# Shaping a minibinder against an N-acetyltransferase domain

The target is an N-acetyltransferase domain-containing protein.

Target sequence: MSAPVTVRIAEDPADREACFAIRKEVFVAEQGVPQDIEYDAYDAVAVHVLAVREDGEPLGTGRLLFGEVAAAKTGGDASVGSLGRLAVAGAARGLGIGVALVRAIEEAARAHGLTAVDLHAQTQALGFYERLGYVAYGPEFLDAGIPHRSMRRVL

Starting binder: SREEREVEEIVEILTRLRENGESLGALTPEELRLIRRNRRNVRRIRRLLRERGFSDEEIDEIFFYLFG

A model of the two together, with the target as the first chain:
Amino acid sequence: MSAPVTVRIAEDPADREACFAIRKEVFVAEQGVPQDIEYDAYDAVAVHVLAVREDGEPLGTGRLLFGEVAAAKTGGDASVGSLGRLAVAGAARGLGIGVALVRAIEEAARAHGLTAVDLHAQTQALGFYERLGYVAYGPEFLDAGIPHRSMRRVL
Amino acid sequence: SREEREVEEIVEILTRLRENGESLGALTPEELRLIRRNRRNVRRIRRLLRERGFSDEEIDEIFFYLFG
């Protein structure tokens, strides 16, 4: 049985605000990422997904970049989407929200005609993405001083 | 050593949360900071959590939430 979570594309201002509020909680307040780095110009052109509880409470978010913007992050292949900004509200952790968000991003990628989803995982979190069918590739690299690996899933 | 004490403390914190049925959202900022400054020790933390009965799936989800 999967958790009772609905994930939708965040198209209206309230859903977008909920996505950014979760990112602020997780990345800015909890992890200490500077606010002016956490929000970037790609947010305006990205697909955002929002996970919600049955009563509408926001539980988590993720971001898909595609097209030319994603190609710059994925080695120049515009058919590959870039998953990022994956965040789950603290009170909602351990409920399968992360899995639901990744699957929703993959569905959005298929709807945009993409053939794969790429991401940069902190090396400590590879196991989570591997269980979802992602394969690590390329060398370890630093992002904000934290080791990462590129990972990809063919859709 | 300080490193050994911190690793043991992290394992104890995570074990207590599991035993109490508490989510990772119950971690304090101080506890999160402790765990995150020990990211080089995650192989040892994983081994110790396995000894406490955590499945690899549970550990992978914990590390996803803590490290992303």

All the structures and outcomes here are computational predictions, and none has been measured experimentally.

## Helix 4 and the binder's loops

The first mutant, Asp60→Thr + Phe64→Glu + Phe67→Gln, is far less likely to bind than the starting design, by the model. In that parent, the binder's Phe64 projects from helix 4 into a pocket formed by target Leu86, Gly98, Phe128 and Tyr129. Binder Asp60 forms a salt bridge with target Arg131, and Phe67, in the binder's tail, meets target Gln122 and Gln124. The mutant cannot be placed reliably. A carboxylate in a hydrophobic pocket is an obvious suspect, but the three changes cannot be separated here.

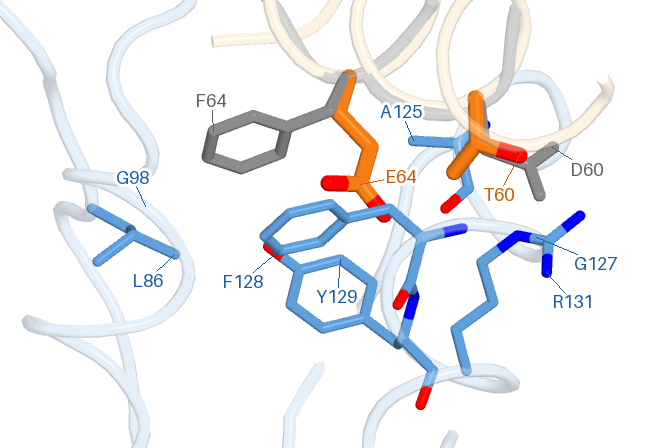
Phe64→Glu and Asp60→Thr laid onto the parent's pose, with old side chains in gray, new ones in orange and target residues, including Leu86, Phe128, Tyr129 and Arg131, in blue. Here and below, any dashes link polar atoms that lie close in one sampled model; the text follows the consensus of the predictions, so the two can differ.

Ser23→Thr is predicted to be neutral. This binder loop residue only grazes target Gly90, Ala91 and Arg93, and threonine brushes much the same stretch. Elsewhere, binder Arg36 loses its hydrogen bond to the backbone of target Glu30, at no apparent cost. The parent stays.

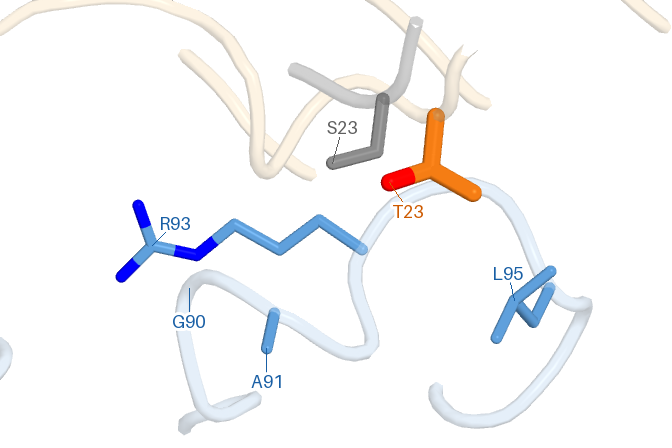
Ser23→Thr beside target Gly90, Ala91, Arg93 and Leu95.

With Glu31→Gln + Arg39→Tyr + Gly68→Pro, the design is more likely to bind, by the model, and becomes the new parent. The binder's terminal glycine hardly engaged the target, whereas proline rests against target Val26, Phe27 and Gln31. Its backbone also takes over from binder Phe67 in hydrogen bonding to target Gln122. At loop position 39, tyrosine gives up the arginine's hydrogen bonds to target Gln122 and Gln124 and lies against target Pro147, while binder Phe63 now reaches target Gln124. The binder's own residue 31 makes no lasting contact in either form. Added nonpolar packing and a stiffer tail could explain the gain, though no single change can claim it.

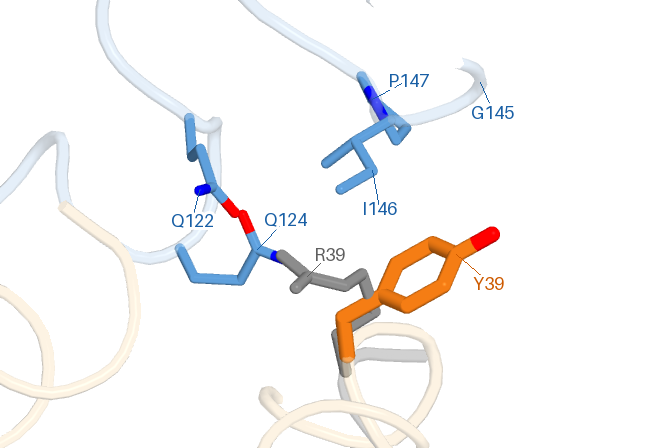
Arg39→Tyr near target Gln122, Gln124, Ile146 and Pro147.

Arg36→Tyr + Tyr39→Arg + Pro68→Gln is predicted to be deleterious and is dropped. On helix 2, tyrosine at 36 still touches target Gln31 but cannot keep the salt bridge to target Glu30. The restored binder Arg39 leans on target Ile146 instead of Pro147. Binder Gln68 leaves target Phe27 and makes hydrogen bonds to target Gln31 and Val88. These new polar contacts apparently fail to repay what the combination removes.

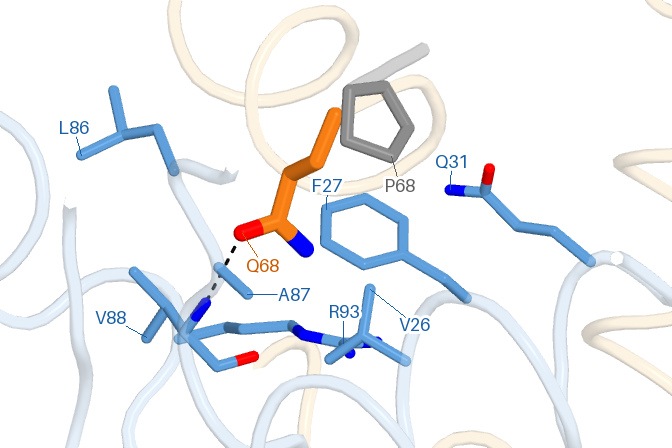
Pro68→Gln among target Val26, Phe27, Gln31, Ala87 and Val88.

The model makes Leu32→Tyr + Glu57→Ser + Phe64→Glu much less likely to bind, and finds no dependable placement for it. In the parent, binder Leu32 lies against target Glu30 and binder Glu57 against target Arg131. Both mutants carrying Glu64 have now fared very badly, which fits a pocket that rejects charge, although each had other changes too.

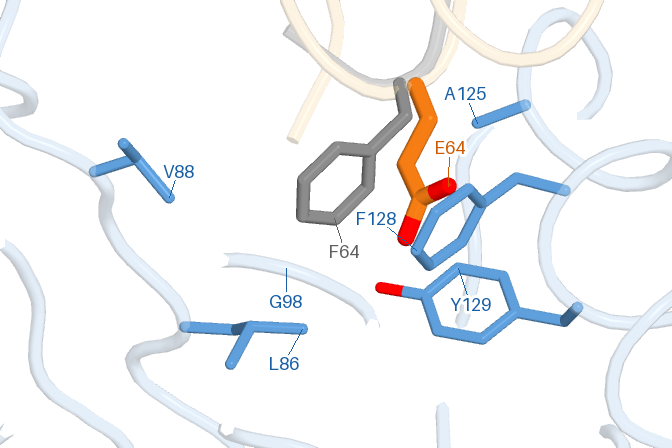
Phe64→Glu laid onto the parent's pose, among target Leu86, Val88, Phe128 and Tyr129.

Ser23→Asn leaves the predicted likelihood of binding about the same, so serine is kept. Where the serine just skims target Arg93, asparagine makes a hydrogen bond to the backbone of target Ala91. At the rim of an interface, such a bond may do little more than replace one to water.

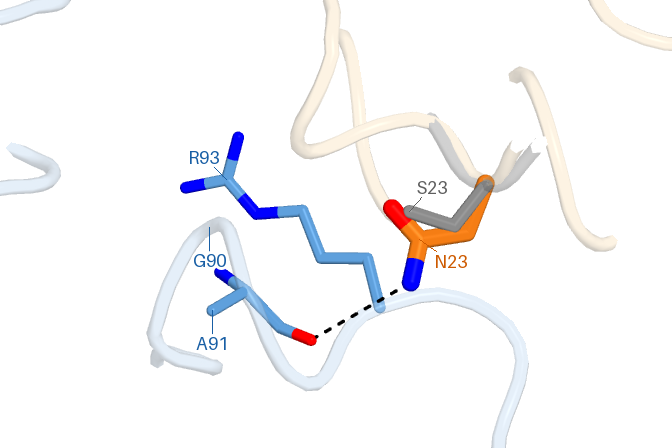
Ser23→Asn next to target Gly90, Ala91 and Arg93.

## The tail, helix 3 and the contact with target Arg131

Phe67→Trp is deleterious in the prediction. The indole lies on target Gln122 and Gln124 just as the phenyl ring does, but neighbouring binder Pro68 loses its contact with target Gln31. The larger ring may nudge the tail out of position while adding nothing useful.

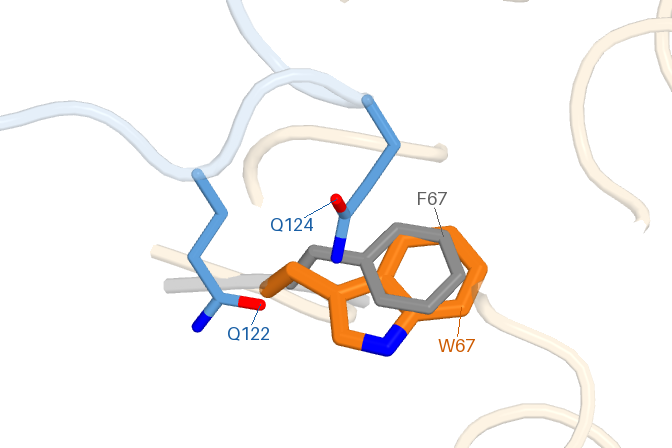
Phe67→Trp against target Gln122 and Gln124.

For Leu48→Arg, on helix 3, the prediction is neutral, and the change is not kept. Neither side chain makes a persistent contact with the target, which probably explains why so different a residue is tolerated.

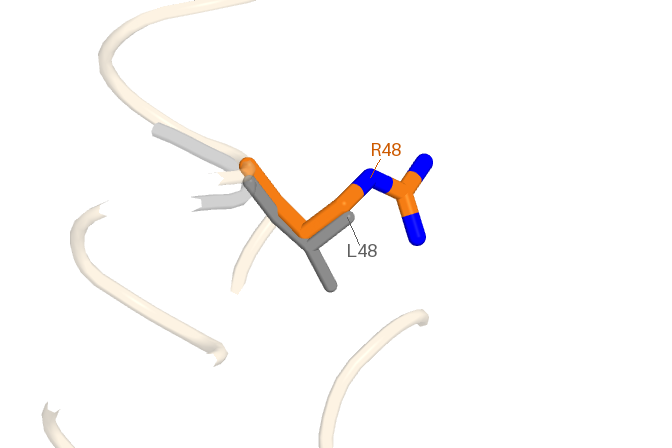
Leu48→Arg, with no target residue near enough to draw.

Tyr39→Thr + Asp60→Leu + Phe67→Leu is predicted to be strongly deleterious. It removes the ring that meets target Pro147, the charge that pairs with target Arg131 and the ring that covers target Gln122 and Gln124. No trustworthy complex emerges, so this mutant cannot show which loss matters most.

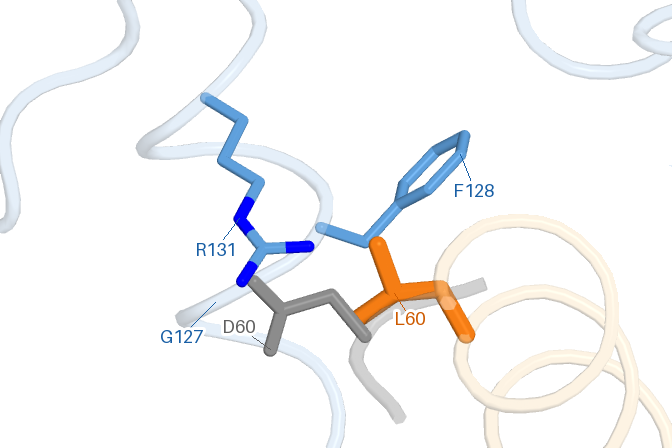
Asp60→Leu from the triple mutant, with target Gly127, Phe128 and Arg131.

Phe67→Tyr makes the design less likely to bind, by the model. The ring stays on target Gln124 but no longer packs against target Gln122. Tryptophan and tyrosine both add size and a polar group, and both fall short, suggesting that this spot suits a plain phenyl ring.

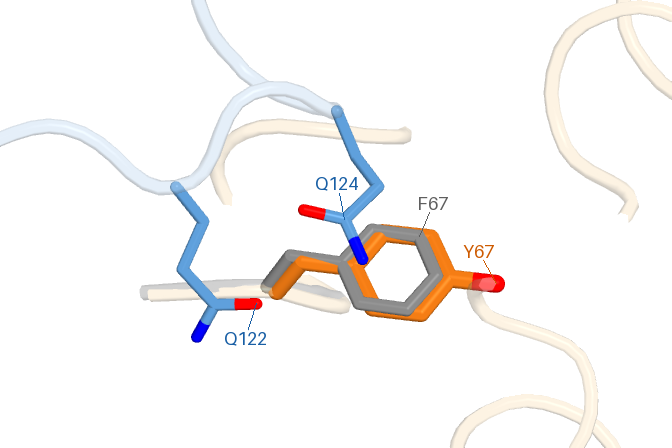
Phe67→Tyr beside target Gln122 and Gln124.

On its own, Asp60→Leu is predicted to be highly deleterious. The parent's aspartate sits against target Gly127 and pairs with target Arg131, and with leucine the binder has no well-defined position. The two side chains are similar in shape, so the lost charge is the likely cause. Since this change alone does so much damage, position 60 may have contributed in both triple mutants that altered it.

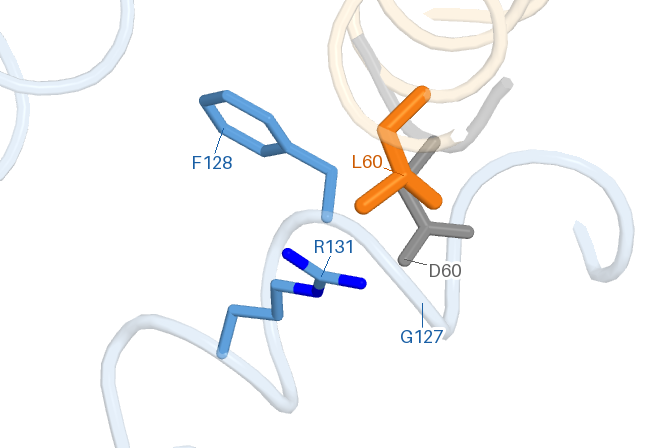
Asp60→Leu alone, near target Gly127, Phe128 and Arg131.

## Helix 2 against target Glu30 and Gln31

The Leu32→Arg mutant is about as likely to bind as the parent, by the model, and is not carried forward. Arginine lies against target Glu30 as leucine did. Binder Arg36 loses its salt bridge to that glutamate but also escapes the like charge of target Arg93, while binder Tyr39 and Arg46 gain hydrogen bonds to target Gln124. These shifts may roughly cancel.

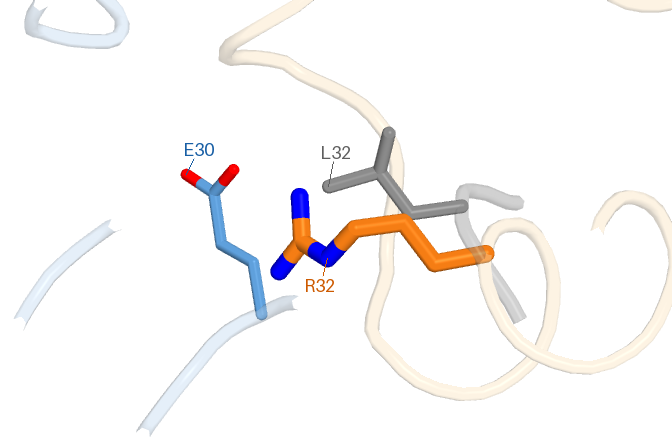
Leu32→Arg against target Glu30.

With Arg36→Glu + Tyr39→Ile + Glu61→Val, binding is predicted to be far less likely, and the complex is no longer well defined. The charge reversal at 36 would put an acid beside target Glu30, and isoleucine removes the ring from target Pro147. Binder Glu61 had only glancing contact with target Gly94 to Gly96 and Phe128. Repulsion is plausible, but any of the three changes could contribute.

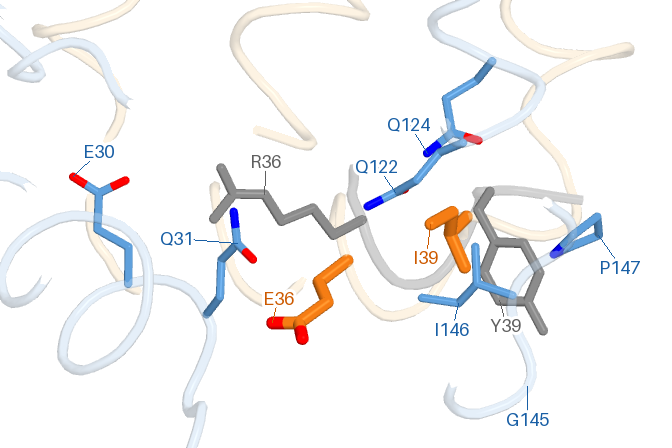
Tyr39→Ile and Arg36→Glu with target Glu30, Gln31, Gln122, Gln124 and Pro147.

Arg36→Gly by itself is predicted to be severely deleterious, again without a reliable placement. Losing the arginine may therefore be enough, with no need for repulsion. Glycine can supply neither the salt bridge to target Glu30 nor the side-chain packing against target Gln31, and it may loosen helix 2. The salt bridge vanished without penalty in the Leu32→Arg mutant, so the packing or the helix's stability may matter more.

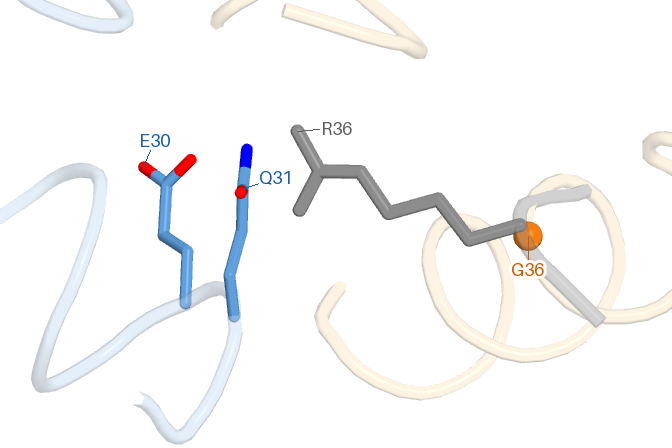
Arg36→Gly opposite target Glu30 and Gln31.

## The pocket at target Leu86, Phe128 and Tyr129

Phe64→Ile is much less likely to bind, by the model. Isoleucine still touches target Leu86, Phe128 and Tyr129, but no longer reaches target Gly98. That modest difference in contacts hardly accounts for so large a penalty. Presumably the pocket needs the volume and flat face of an aromatic ring, which a shorter, β-branched side chain cannot offer despite being hydrophobic.

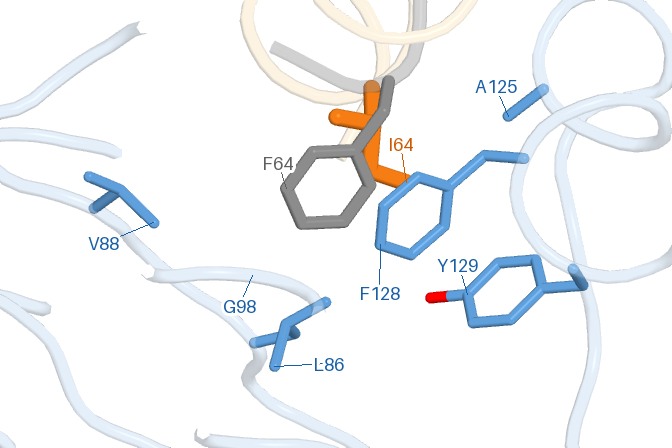
Phe64→Ile among target Leu86, Gly98, Phe128 and Tyr129.

## Helix 3 and the loop facing target Arg93

Val42→Gly is predicted to be beneficial, and this mutant becomes the parent. The valine on helix 3 pressed against target Gln124, which glycine scarcely touches. In exchange, the backbone of binder Tyr39 hydrogen bonds to that glutamine, and binder Arg46 bonds to its backbone. Removing the side chain probably lets the helix settle closer. The same bonds appeared in the neutral Leu32→Arg mutant, however, so relief of crowding may be part of the benefit.

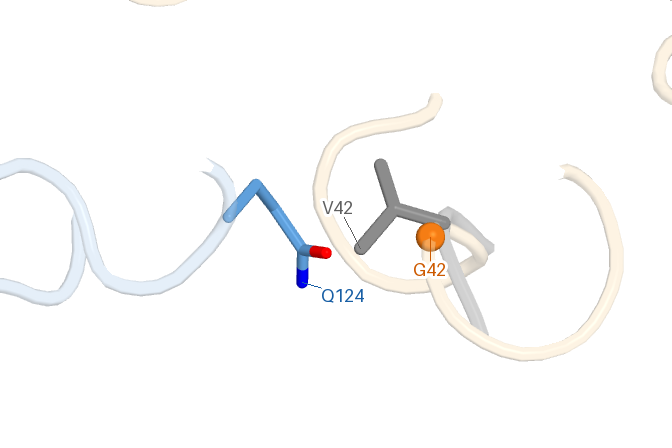
Val42→Gly next to target Gln124.

By the model, Leu27→Pro is more likely to bind than this new parent, and replaces it. The leucine had no stable contact, and proline only brushes target Glu30 and Arg93. The gains lie earlier in the loop: binder Ser23 hydrogen bonds to the backbone of target Ala91, and binder Leu24 pairs backbone to backbone with target Arg93 and rests on target Gly94. Proline restricts the chain and may hold the loop in a suitable shape. Meanwhile, binder Arg36 gives up both its salt bridge to target Glu30 and its closeness to target Arg93, and binder Phe64 loses contact with target Gly98.

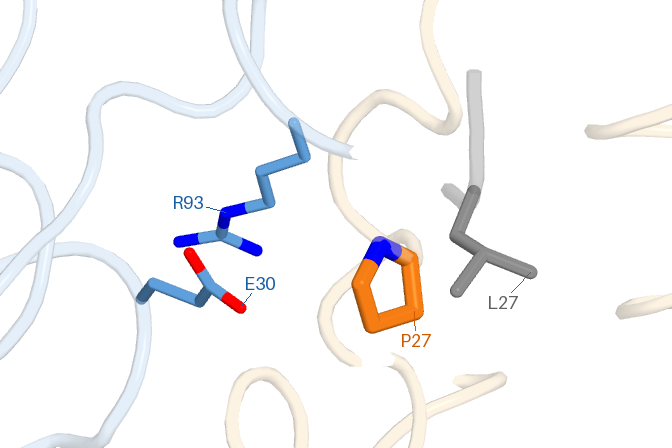
Leu27→Pro near target Glu30 and Arg93.

Arg43→Glu is neutral in the prediction, so the parent stands. This helix 3 position has no sustained contact with the target, whichever charge it carries. Binder Leu24 slips off target Gly94 and binder Leu32 off target Gln31, without evident cost.

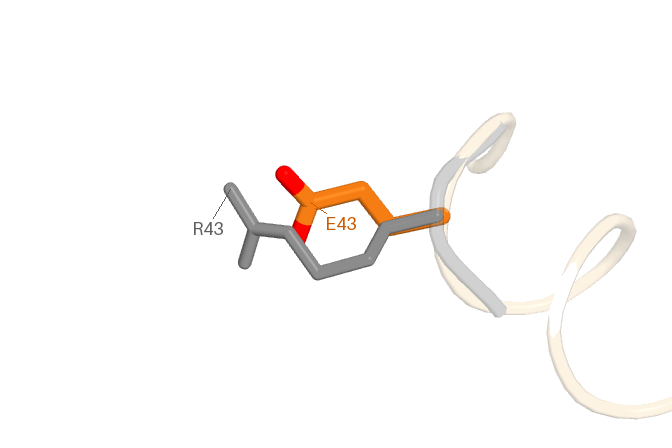
Arg43→Glu, with no target residue close enough to show.

## What this target wants from a binder

The best design carries Leu27→Pro + Glu31→Gln + Arg39→Tyr + Val42→Gly + Gly68→Pro. By the model, it is far more likely to bind than the starting design, and its interface is predicted with confidence.

Final binder: SREEREVEEIVEILTRLRENGESLGAPTPEQLRLIRRNYRNGRRIRRLLRERGFSDEEIDEIFFYLFP

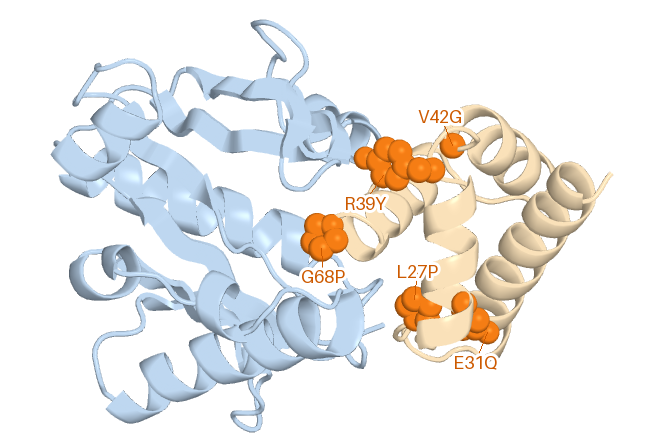
The whole final complex, with the target in pale blue, the binder in pale orange and side chains that differ from the start as orange spheres.

The predictions favor three anchors on the binder, each sensitive to a single change. Position 64 wants a phenyl ring among target Leu86, Phe128 and Tyr129, position 60 an acid facing target Arg131, and position 36 an arginine, which in the final design packs against and hydrogen bonds to target Gln31.

Around these, they favor phenylalanine at 67 over target Gln122 and Gln124, and glycine at 42, which seems to let binder Tyr39 and Arg46 reach target Gln124. Proline at 27 appears to help binder residues 23 to 25 bond to the backbone of the target's Gly90 to Arg93 loop. Binder Tyr39, on target Ile146 and Pro147, and binder Pro68, on target Phe27 and Gln31, are supported only as part of a combination.

The changes to avoid, on these predictions, are an aliphatic or acidic residue at 64, loss of the charge at 60, loss of the arginine at 36 and a larger or more polar ring at 67. The substitutions tried singly at binder positions 23, 32, 43 and 48 make little predicted difference, even when they add a hydrogen bond.